The target is the transcription regulator AsnC/Lrp ligand binding domain-containing protein: MRRVTRNSAVTAFVLITVPANNSGNVVNTLMDEYSEFVTEAAAVYGEADVIAKVELPSIDQLHRLVMDKIQNIPHVRVTRTFIIVPRHHQIR

The starting nanobody, numbered sequentially along its chain: QVKLQESGGGLVQPGGSLRLSCASSVPVSSFFIIGWYRQAPGKQRELVAGIYKRGSTEYADSVKGRFTISRDDAKNTVFLQMNSLTTEDTAVYYCNAELLAGGEAATYWGQGTQVTVSS

A model of the two together, with the target as the first chain:
């Protein structure tokens, strides 16, 4: 058994659909209760109602965050997860 | 180098209790998550309990209400209090931690400690 494994961190955008007038509450929940995972969250116009940027040590942690935590936030209907390709991730 | 060392395993009768300890060579509050996995013979390793950097906890359904994870930042140690043990809890218990820093991640494992629940 390997005692140590090293990898790139997993960064993703999670697009979230919620009913009207619920985006603010979902943003607050993400930032207040899930700050270990969520680096940024905003209400948006367009194809989704909230977008969250998340950073995690593994895909297993991403799966648990989305399936066991975000999807159980009141009023969350649909989530779509876009895992960032590390080679093509630019930050100013 | 990060090192994790488990202790506290042993033989216990059904209904009994054990407390496992995981000592870390670095601050336990620096890990994204630190906790315990277990592996019984012929089974896959499974998450038992974990504690996140900010203190929230996570448990496997099979141990909820019986096991409690806690963290002592001053001692750089994580504990697993195991109550109401059954033979189904017999396994090697591994301390596990995941570190997240600077766009990189690392996963660390201890050597394991045997827990045996038997009449």
């Amino acid at each position: 058994m390997r005692r140590v494994t090293r990898n790139s961190a997993v960064t993703a955008f999670v697009l979230i659909t919620v009913p009207a007038n619920n985006s603010g509450n979902v943003v607050n929940t993400l930032m207040d209760e899930y700050s270990e995972f969520v680096t940024e969250a905003a209400a948006v116009y367009g194809e989704a109602d909230v977008i969250a940027k998340v950073e995690l040590p593994s895909i297993d942690q991403l799966h648990r965050l989305v399936m066991d935590k975000i999807q159980n936030i009141p009023h969350v209907r649909v989530t779509r997860t876009f895992i960032i390709v590390p080679r093509h991730h630019q930050i100013r | 180098q990060v090192k994790l060392q488990e202790s506290g395993g042993g033989l216990v009768q059904p209904g009994g209790s054990l407390r496992l300890s995981c000592a870390s060579s670095v601050p336990v509050s620096s890990f994204f998550i630190i906790g315990w996995y277990r592996q019984a013979p012929g089974k896959q390793r499974e998450l038992v309990a974990g504690i996140y950097k900010r203190g929230s906890t996570e448990y496997a359904d099979s141990v909820k209400g019986r096991f409690t994870i806690s963290r002592d930042d001053a001692k750089n140690t994580v504990f697993l209090q195991m109550n109401s043990l059954t033979t189904e809890d017999t396994a090697v218990y591994y301390c596990n931690a995941e570190l997240l820093a600077g766009g990189e991640a690392a996963t660390y494992w201890g050597q394991g400690t045997q827990v045996t629940v038997s009449s």

No binder here has been made or tested, so all structures and binding effects are predictions.

## Design 1: S56L

The binder's S56, in CDR2, hydrogen-bonds to target E36. Leucine here is predicted to lower affinity relative to the parent, the best design so far. It reaches target F37 and K69, but those contacts apparently fail to repay the lost hydrogen bond. Serine stays.

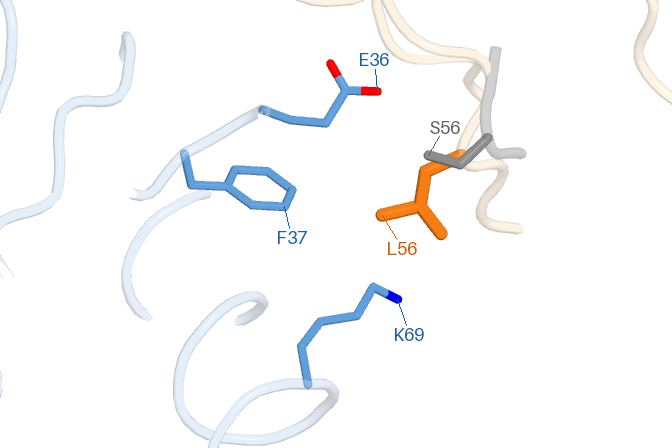
S56L near target E36, F37 and K69, with the old side chain gray, the new one orange and target residues blue. Throughout, dashed lines are the polar contacts of just the one model drawn; a bond that most other predictions lack is treated as absent in the text.

## Design 2: L100I

In CDR3, the binder's L100 rests against target A9, E55, L56 and P57. The model suggests that L100I leaves affinity lower than before. Isoleucine keeps three of those partners but loses A9. It is just as hydrophobic, so its earlier branch point may be a poorer fit.

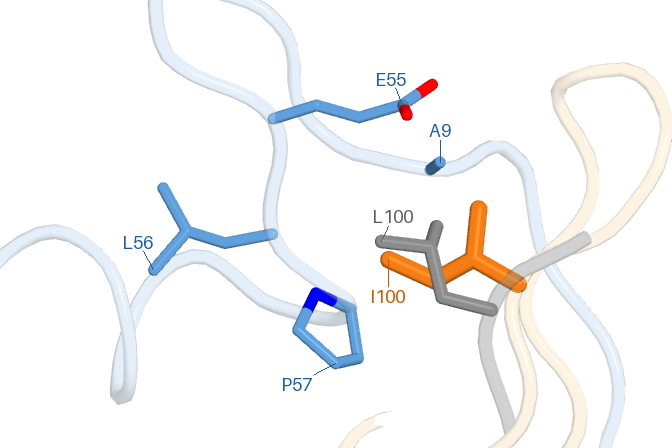
L100I with target A9, E55, L56 and P57.

## Design 3: Y108W

The binder's Y108, late in CDR3, lies against target V4. In the prediction, Y108W appears to compromise binding. The larger ring still touches V4 and finds no new partner, while binder R54 loses some contact with target S35. Neither observation clearly explains the drop.

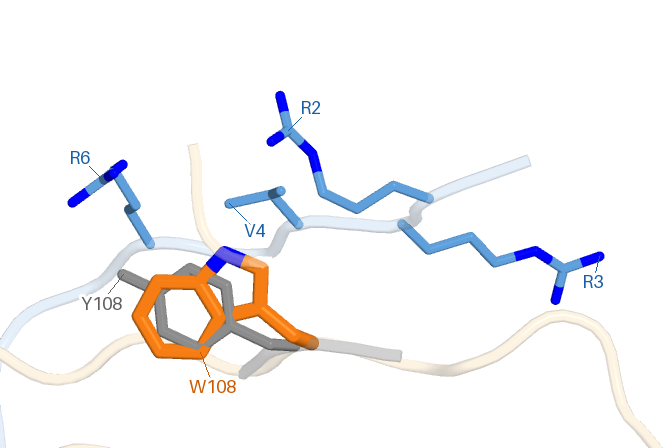
Y108W with target R2, R3, V4 and R6.

## Design 4: R54K and E98S

The binder's R54 in CDR2 hydrogen-bonds to target S35 and touches E36, while its E98 in CDR3 meets target P57. This variant is predicted to be a stronger binder than the parent.

K54 keeps the S35 bond and adds a backbone hydrogen bond with E36, and S98 still touches P57. The added bond may help, as may removing an acid beside a nonpolar proline, but the effects can't be separated. Both mutations carry forward.

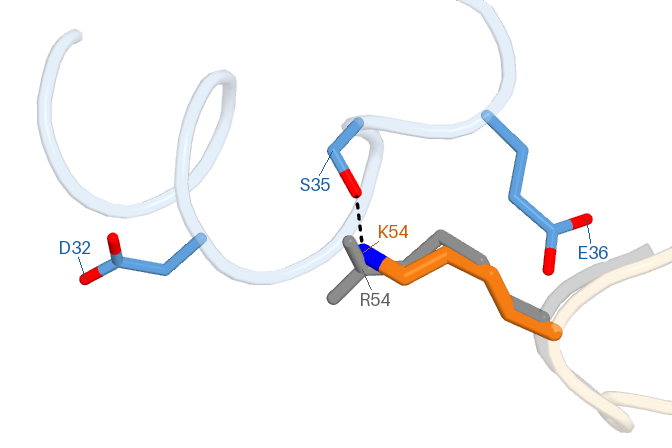
R54K with target D32, S35 and E36.

## Design 5: F32S

The binder's F32, in CDR1, sits against target E36, F37 and P57. With F32S included, the binder is expected to fall far short of the parent. Serine only grazes E36 and F37, and the salt bridge from binder E58 to target R64 disappears. Despite new backbone hydrogen bonds elsewhere, losing the ring probably leaves a nonpolar patch poorly covered.

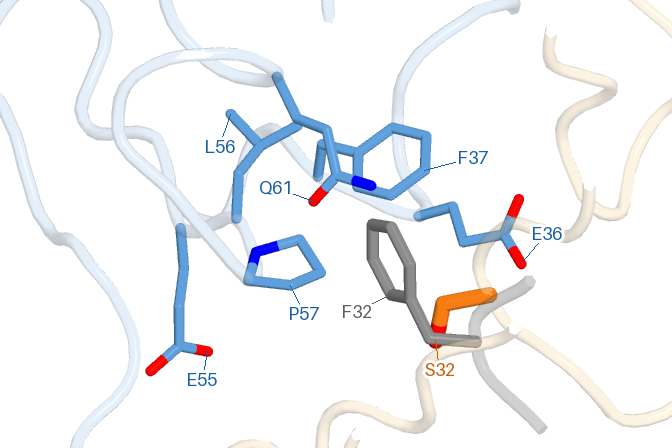
F32S with target E36, F37, L56 and P57.

## Design 6: A106E and T107Y

In CDR3, binder A106 touches target R6, and binder T107 pairs backbone to backbone with target T5. We'd expect this variant to bind much more weakly than the parent. The model cannot place it reliably. One or both larger side chains may disturb the pairing with the target's strand.

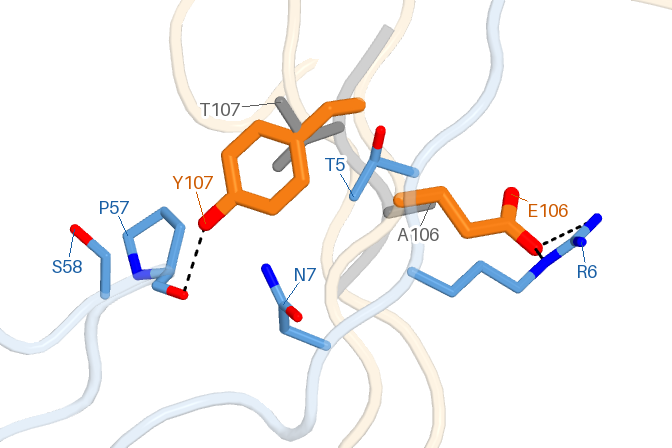
A106E and T107Y with target T5, R6, N7 and P57.

## Design 7: K54D

The binder's K54 hydrogen-bonds to target S35 and E36. Predicted affinity falls sharply with K54D, and no dependable binding arrangement emerges. Arginine and lysine both work here, so a plausible cause is the short, negative aspartate being repelled by the target's E36.

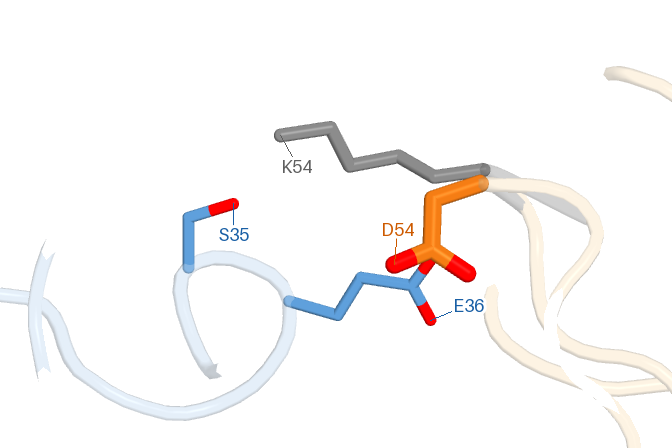
K54D, laid onto the parent's pose, with target S35 and E36.

## Design 8: S56L

In the current parent, binder S56 only brushes target E36. The model suggests that S56L leaves affinity higher than before. Leucine now meets target Y34, and binder T57 gains a backbone hydrogen bond with target K69.

The same mutation lost in design 1, but there the serine had a hydrogen bond to give up. With K54 and S98 present it doesn't, which may explain the reversal. S56L joins the parent.

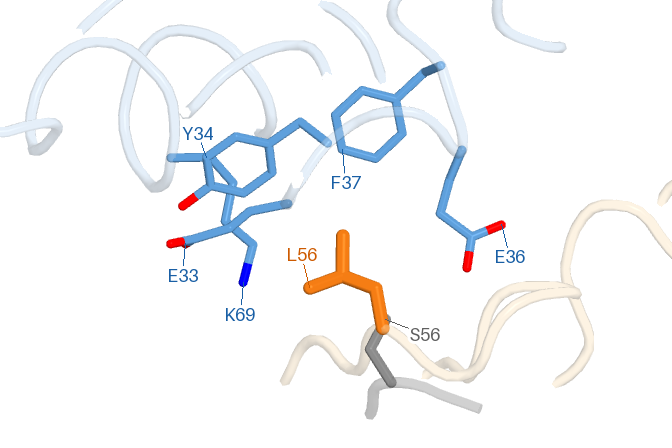
S56L with target Y34, E36, F37 and K69.

## Design 9: G103Y

The binder's G103, in CDR3, makes a backbone hydrogen bond with target A9. Computationally, G103Y appears to damage binding severely. The bond survives and tyrosine adds contact with target I91, so the contacts don't explain the loss. Perhaps the loop needs a backbone shape that glycine adopts most easily.

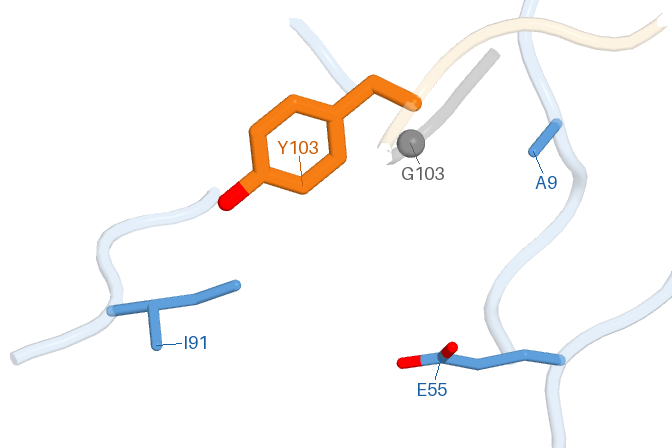
G103Y with target A9, E55 and I91.

## Design 10: A105V

The binder's A105, also in CDR3, pairs with the backbone of target N7 and touches P57. The A105V variant is predicted to bind about as well as the parent. Valine keeps both interactions and adds packing against target N7 and A9. There seems to be room for it but little reward, and alanine remains in the parent.

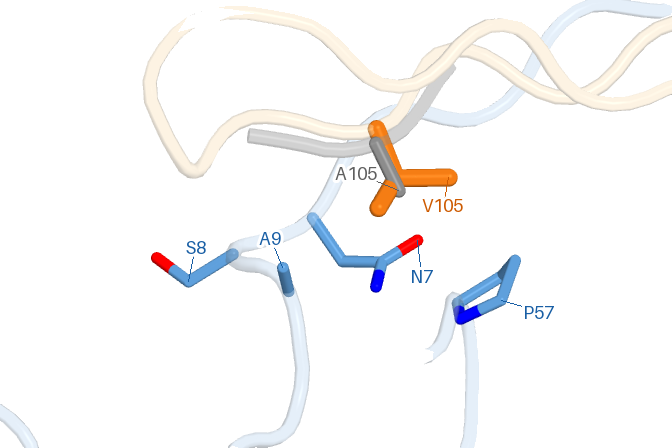
A105V with target N7, S8, A9 and P57.

## Design 11: K53R, G103R and Y108E

Binder K53 in CDR2 skims target E36, G103 bonds to target A9, and Y108 covers target V4. With these mutations, the binder is expected to underperform the parent badly.

R53 remains peripheral, R103 keeps the A9 bond and adds one to the backbone of target H89, and E108 still touches V4. Losing glycine is a suspect, given design 9, but so is putting a charge against valine.

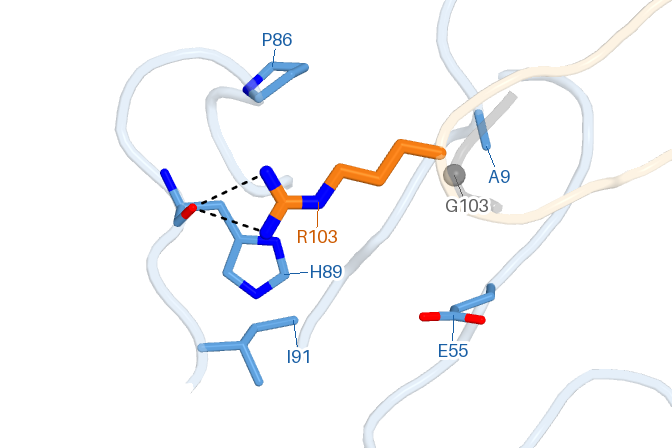
G103R with target A9, E55, H89 and I91.

## Design 12: K54H, G55H and A106Y

Binder K54 hydrogen-bonds to target S35 and E36, its neighbor G55 makes a backbone bond with E36, and binder A106 lightly contacts target T5 and R6. We'd expect far weaker binding than the parent's.

H54 loses the S35 bond and H55 loses its bond with E36. Y106 leans on target R6, while binder L100 leaves target A9. The lost CDR2 bonds are a plausible cause, though no mutation is isolated.

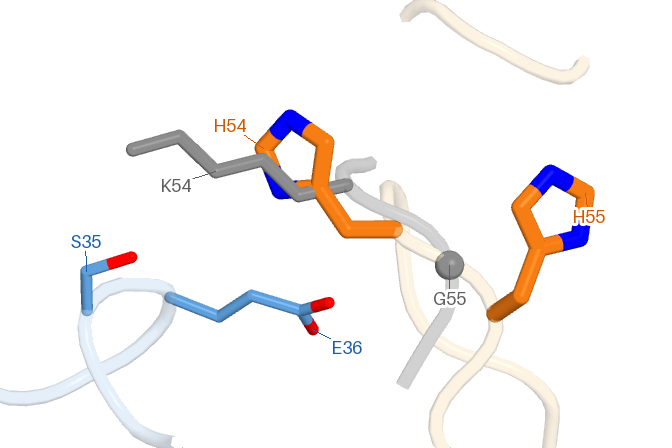
K54H and G55H with target S35 and E36.

## Design 13: I33Q, Y52R and T107S

Binder I33 in CDR1 just reaches target Q61, Y52 in CDR2 lies against target E36, and T107 pairs with target T5. Predicted affinity drops steeply, and the model finds no convincing pose. Losing the aromatic ring could matter, as could losing threonine's preference for strands, but the cause is unresolved.

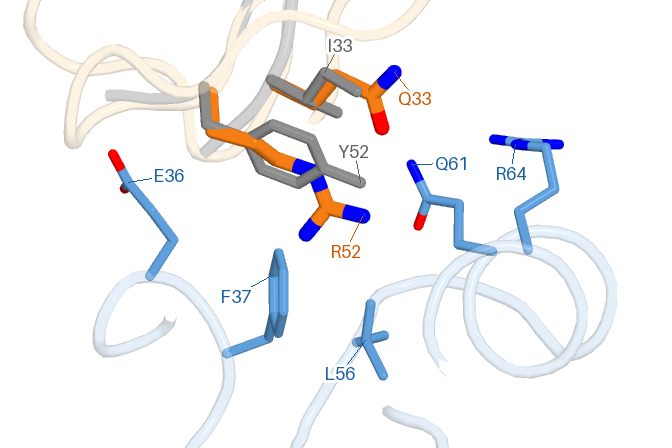
Y52R and I33Q, laid onto the parent's pose, with target E36, F37, Q61 and R64.

## Design 14: F32Y, L100Q and G103S

Binder F32 and L100 share target L56 and P57 as partners, and binder G103 bonds to target A9. The model suggests that these mutations leave affinity much lower than before. The complex is too uncertain to read contacts from. Each position has already suffered from a single mutation, and added polarity at 32 and 100 probably suits the nonpolar patch poorly.

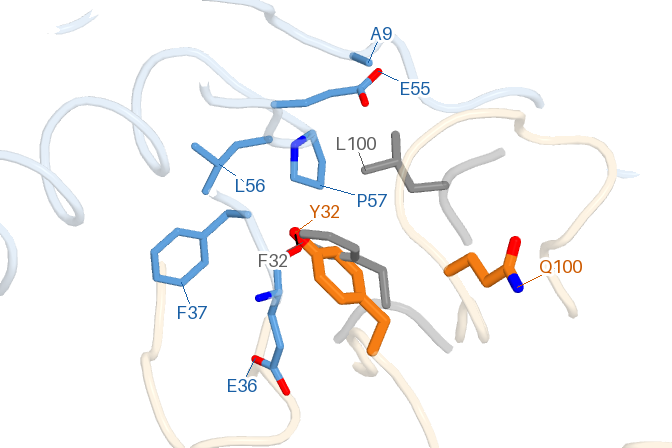
F32Y and L100Q with target A9, F37, L56 and P57.

## Design 15: S98Q, A105V and A106V

Binder S98 and A105 touch target P57, A105 also pairs with target N7, and binder A106 grazes target T5 and R6. Together, these mutations appear to boost predicted binding.

Q98 keeps the P57 contact, V105 adds packing against N7 and A9, and V106 settles against R6. Valine favors strands and may steady this stretch of CDR3. Since A105V was neutral alone, the gain likely involves the other mutations or the combination. All three carry forward.

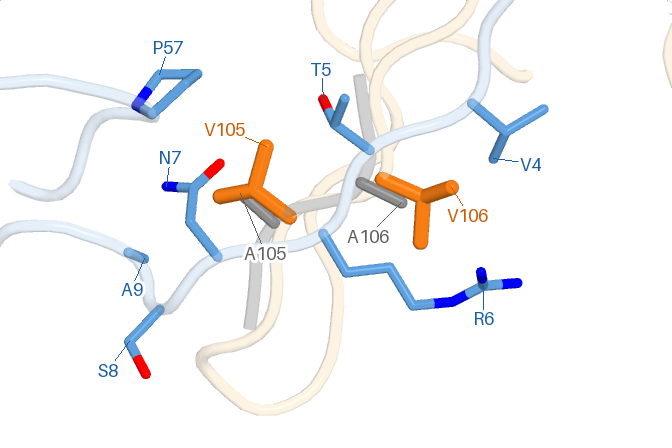
A105V and A106V with target R6, N7, A9 and P57.

## Design 16: G55R and L100N

Binder G55 makes a backbone bond with target E36, and binder L100 contacts target A9, E55, L56 and P57. This variant is predicted to be a weaker binder than the parent. R55 loses the bond, and the small, polar N100 only skims A9 and E55. A new salt bridge from binder E104 to target R6 apparently can't compensate.

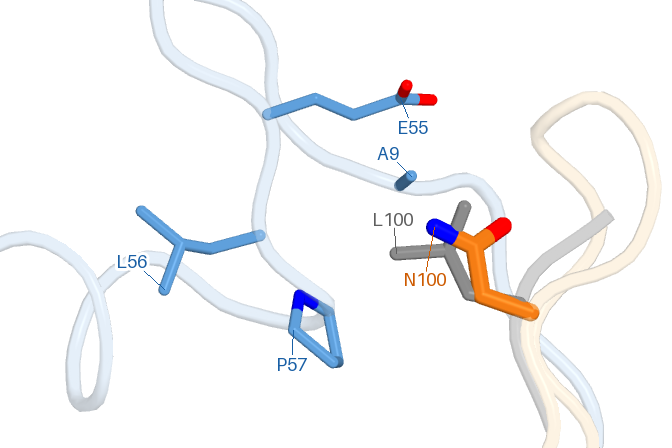
L100N with target A9, E55, L56 and P57.

## Design 17: E58I and Q98H

The binder's E58, in CDR2, forms a salt bridge with target R64, and its Q98 touches target P57. With both mutations, the binder is expected to underperform the parent. I58 trades the salt bridge for contact with target L65, while H98 stays against P57. The lost charge pair is the likelier cause, though histidine may contribute.

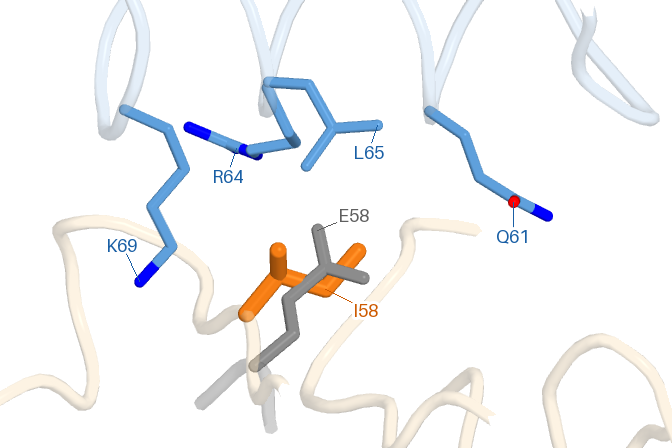
E58I with target Q61, R64, L65 and K69.

## What the target wants

Design 15 is the best overall, predicted to bind far better than the starting nanobody. It carries R54K, S56L, E98Q, A105V and A106V.

Its sequence: QVKLQESGGGLVQPGGSLRLSCASSVPVSSFFIIGWYRQAPGKQRELVAGIYKKGLTEYADSVKGRFTISRDDAKNTVFLQMNSLTTEDTAVYYCNAQLLAGGEVVTYWGQGTQVTVSS

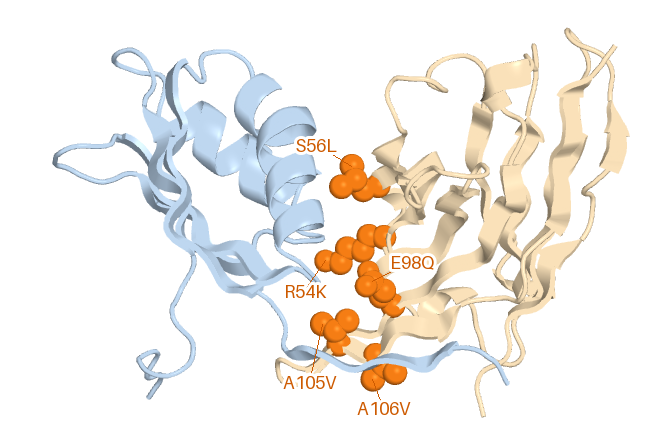
The final complex, with the target pale blue, the binder pale orange and side chains that differ from the start as orange spheres.

The predictions favor a binder whose residues 103, 105, 107 and 109 pair backbone to backbone with target A9, N7, T5 and R3. Along that stretch they prefer glycine at 103, accommodate valines at 105 and 106, and retain T107 and Y108. Over target L56 and P57, they favor phenylalanine at binder position 32 and leucine at 100, with glutamine nearby at 98.

In CDR2, the preferred arrangement has Y52, a positive K54 and G55 around target E36, plus an acidic E58 facing target R64. Leucine at binder position 56 helps only in the later context, where it costs no hydrogen bond.

The models argue against an acid at binder position 54, small or polar replacements at 32 and 100, and replacing G103 or G55, although G55 was only ever changed in combination. Extra contacts alone are no assurance of better predicted binding.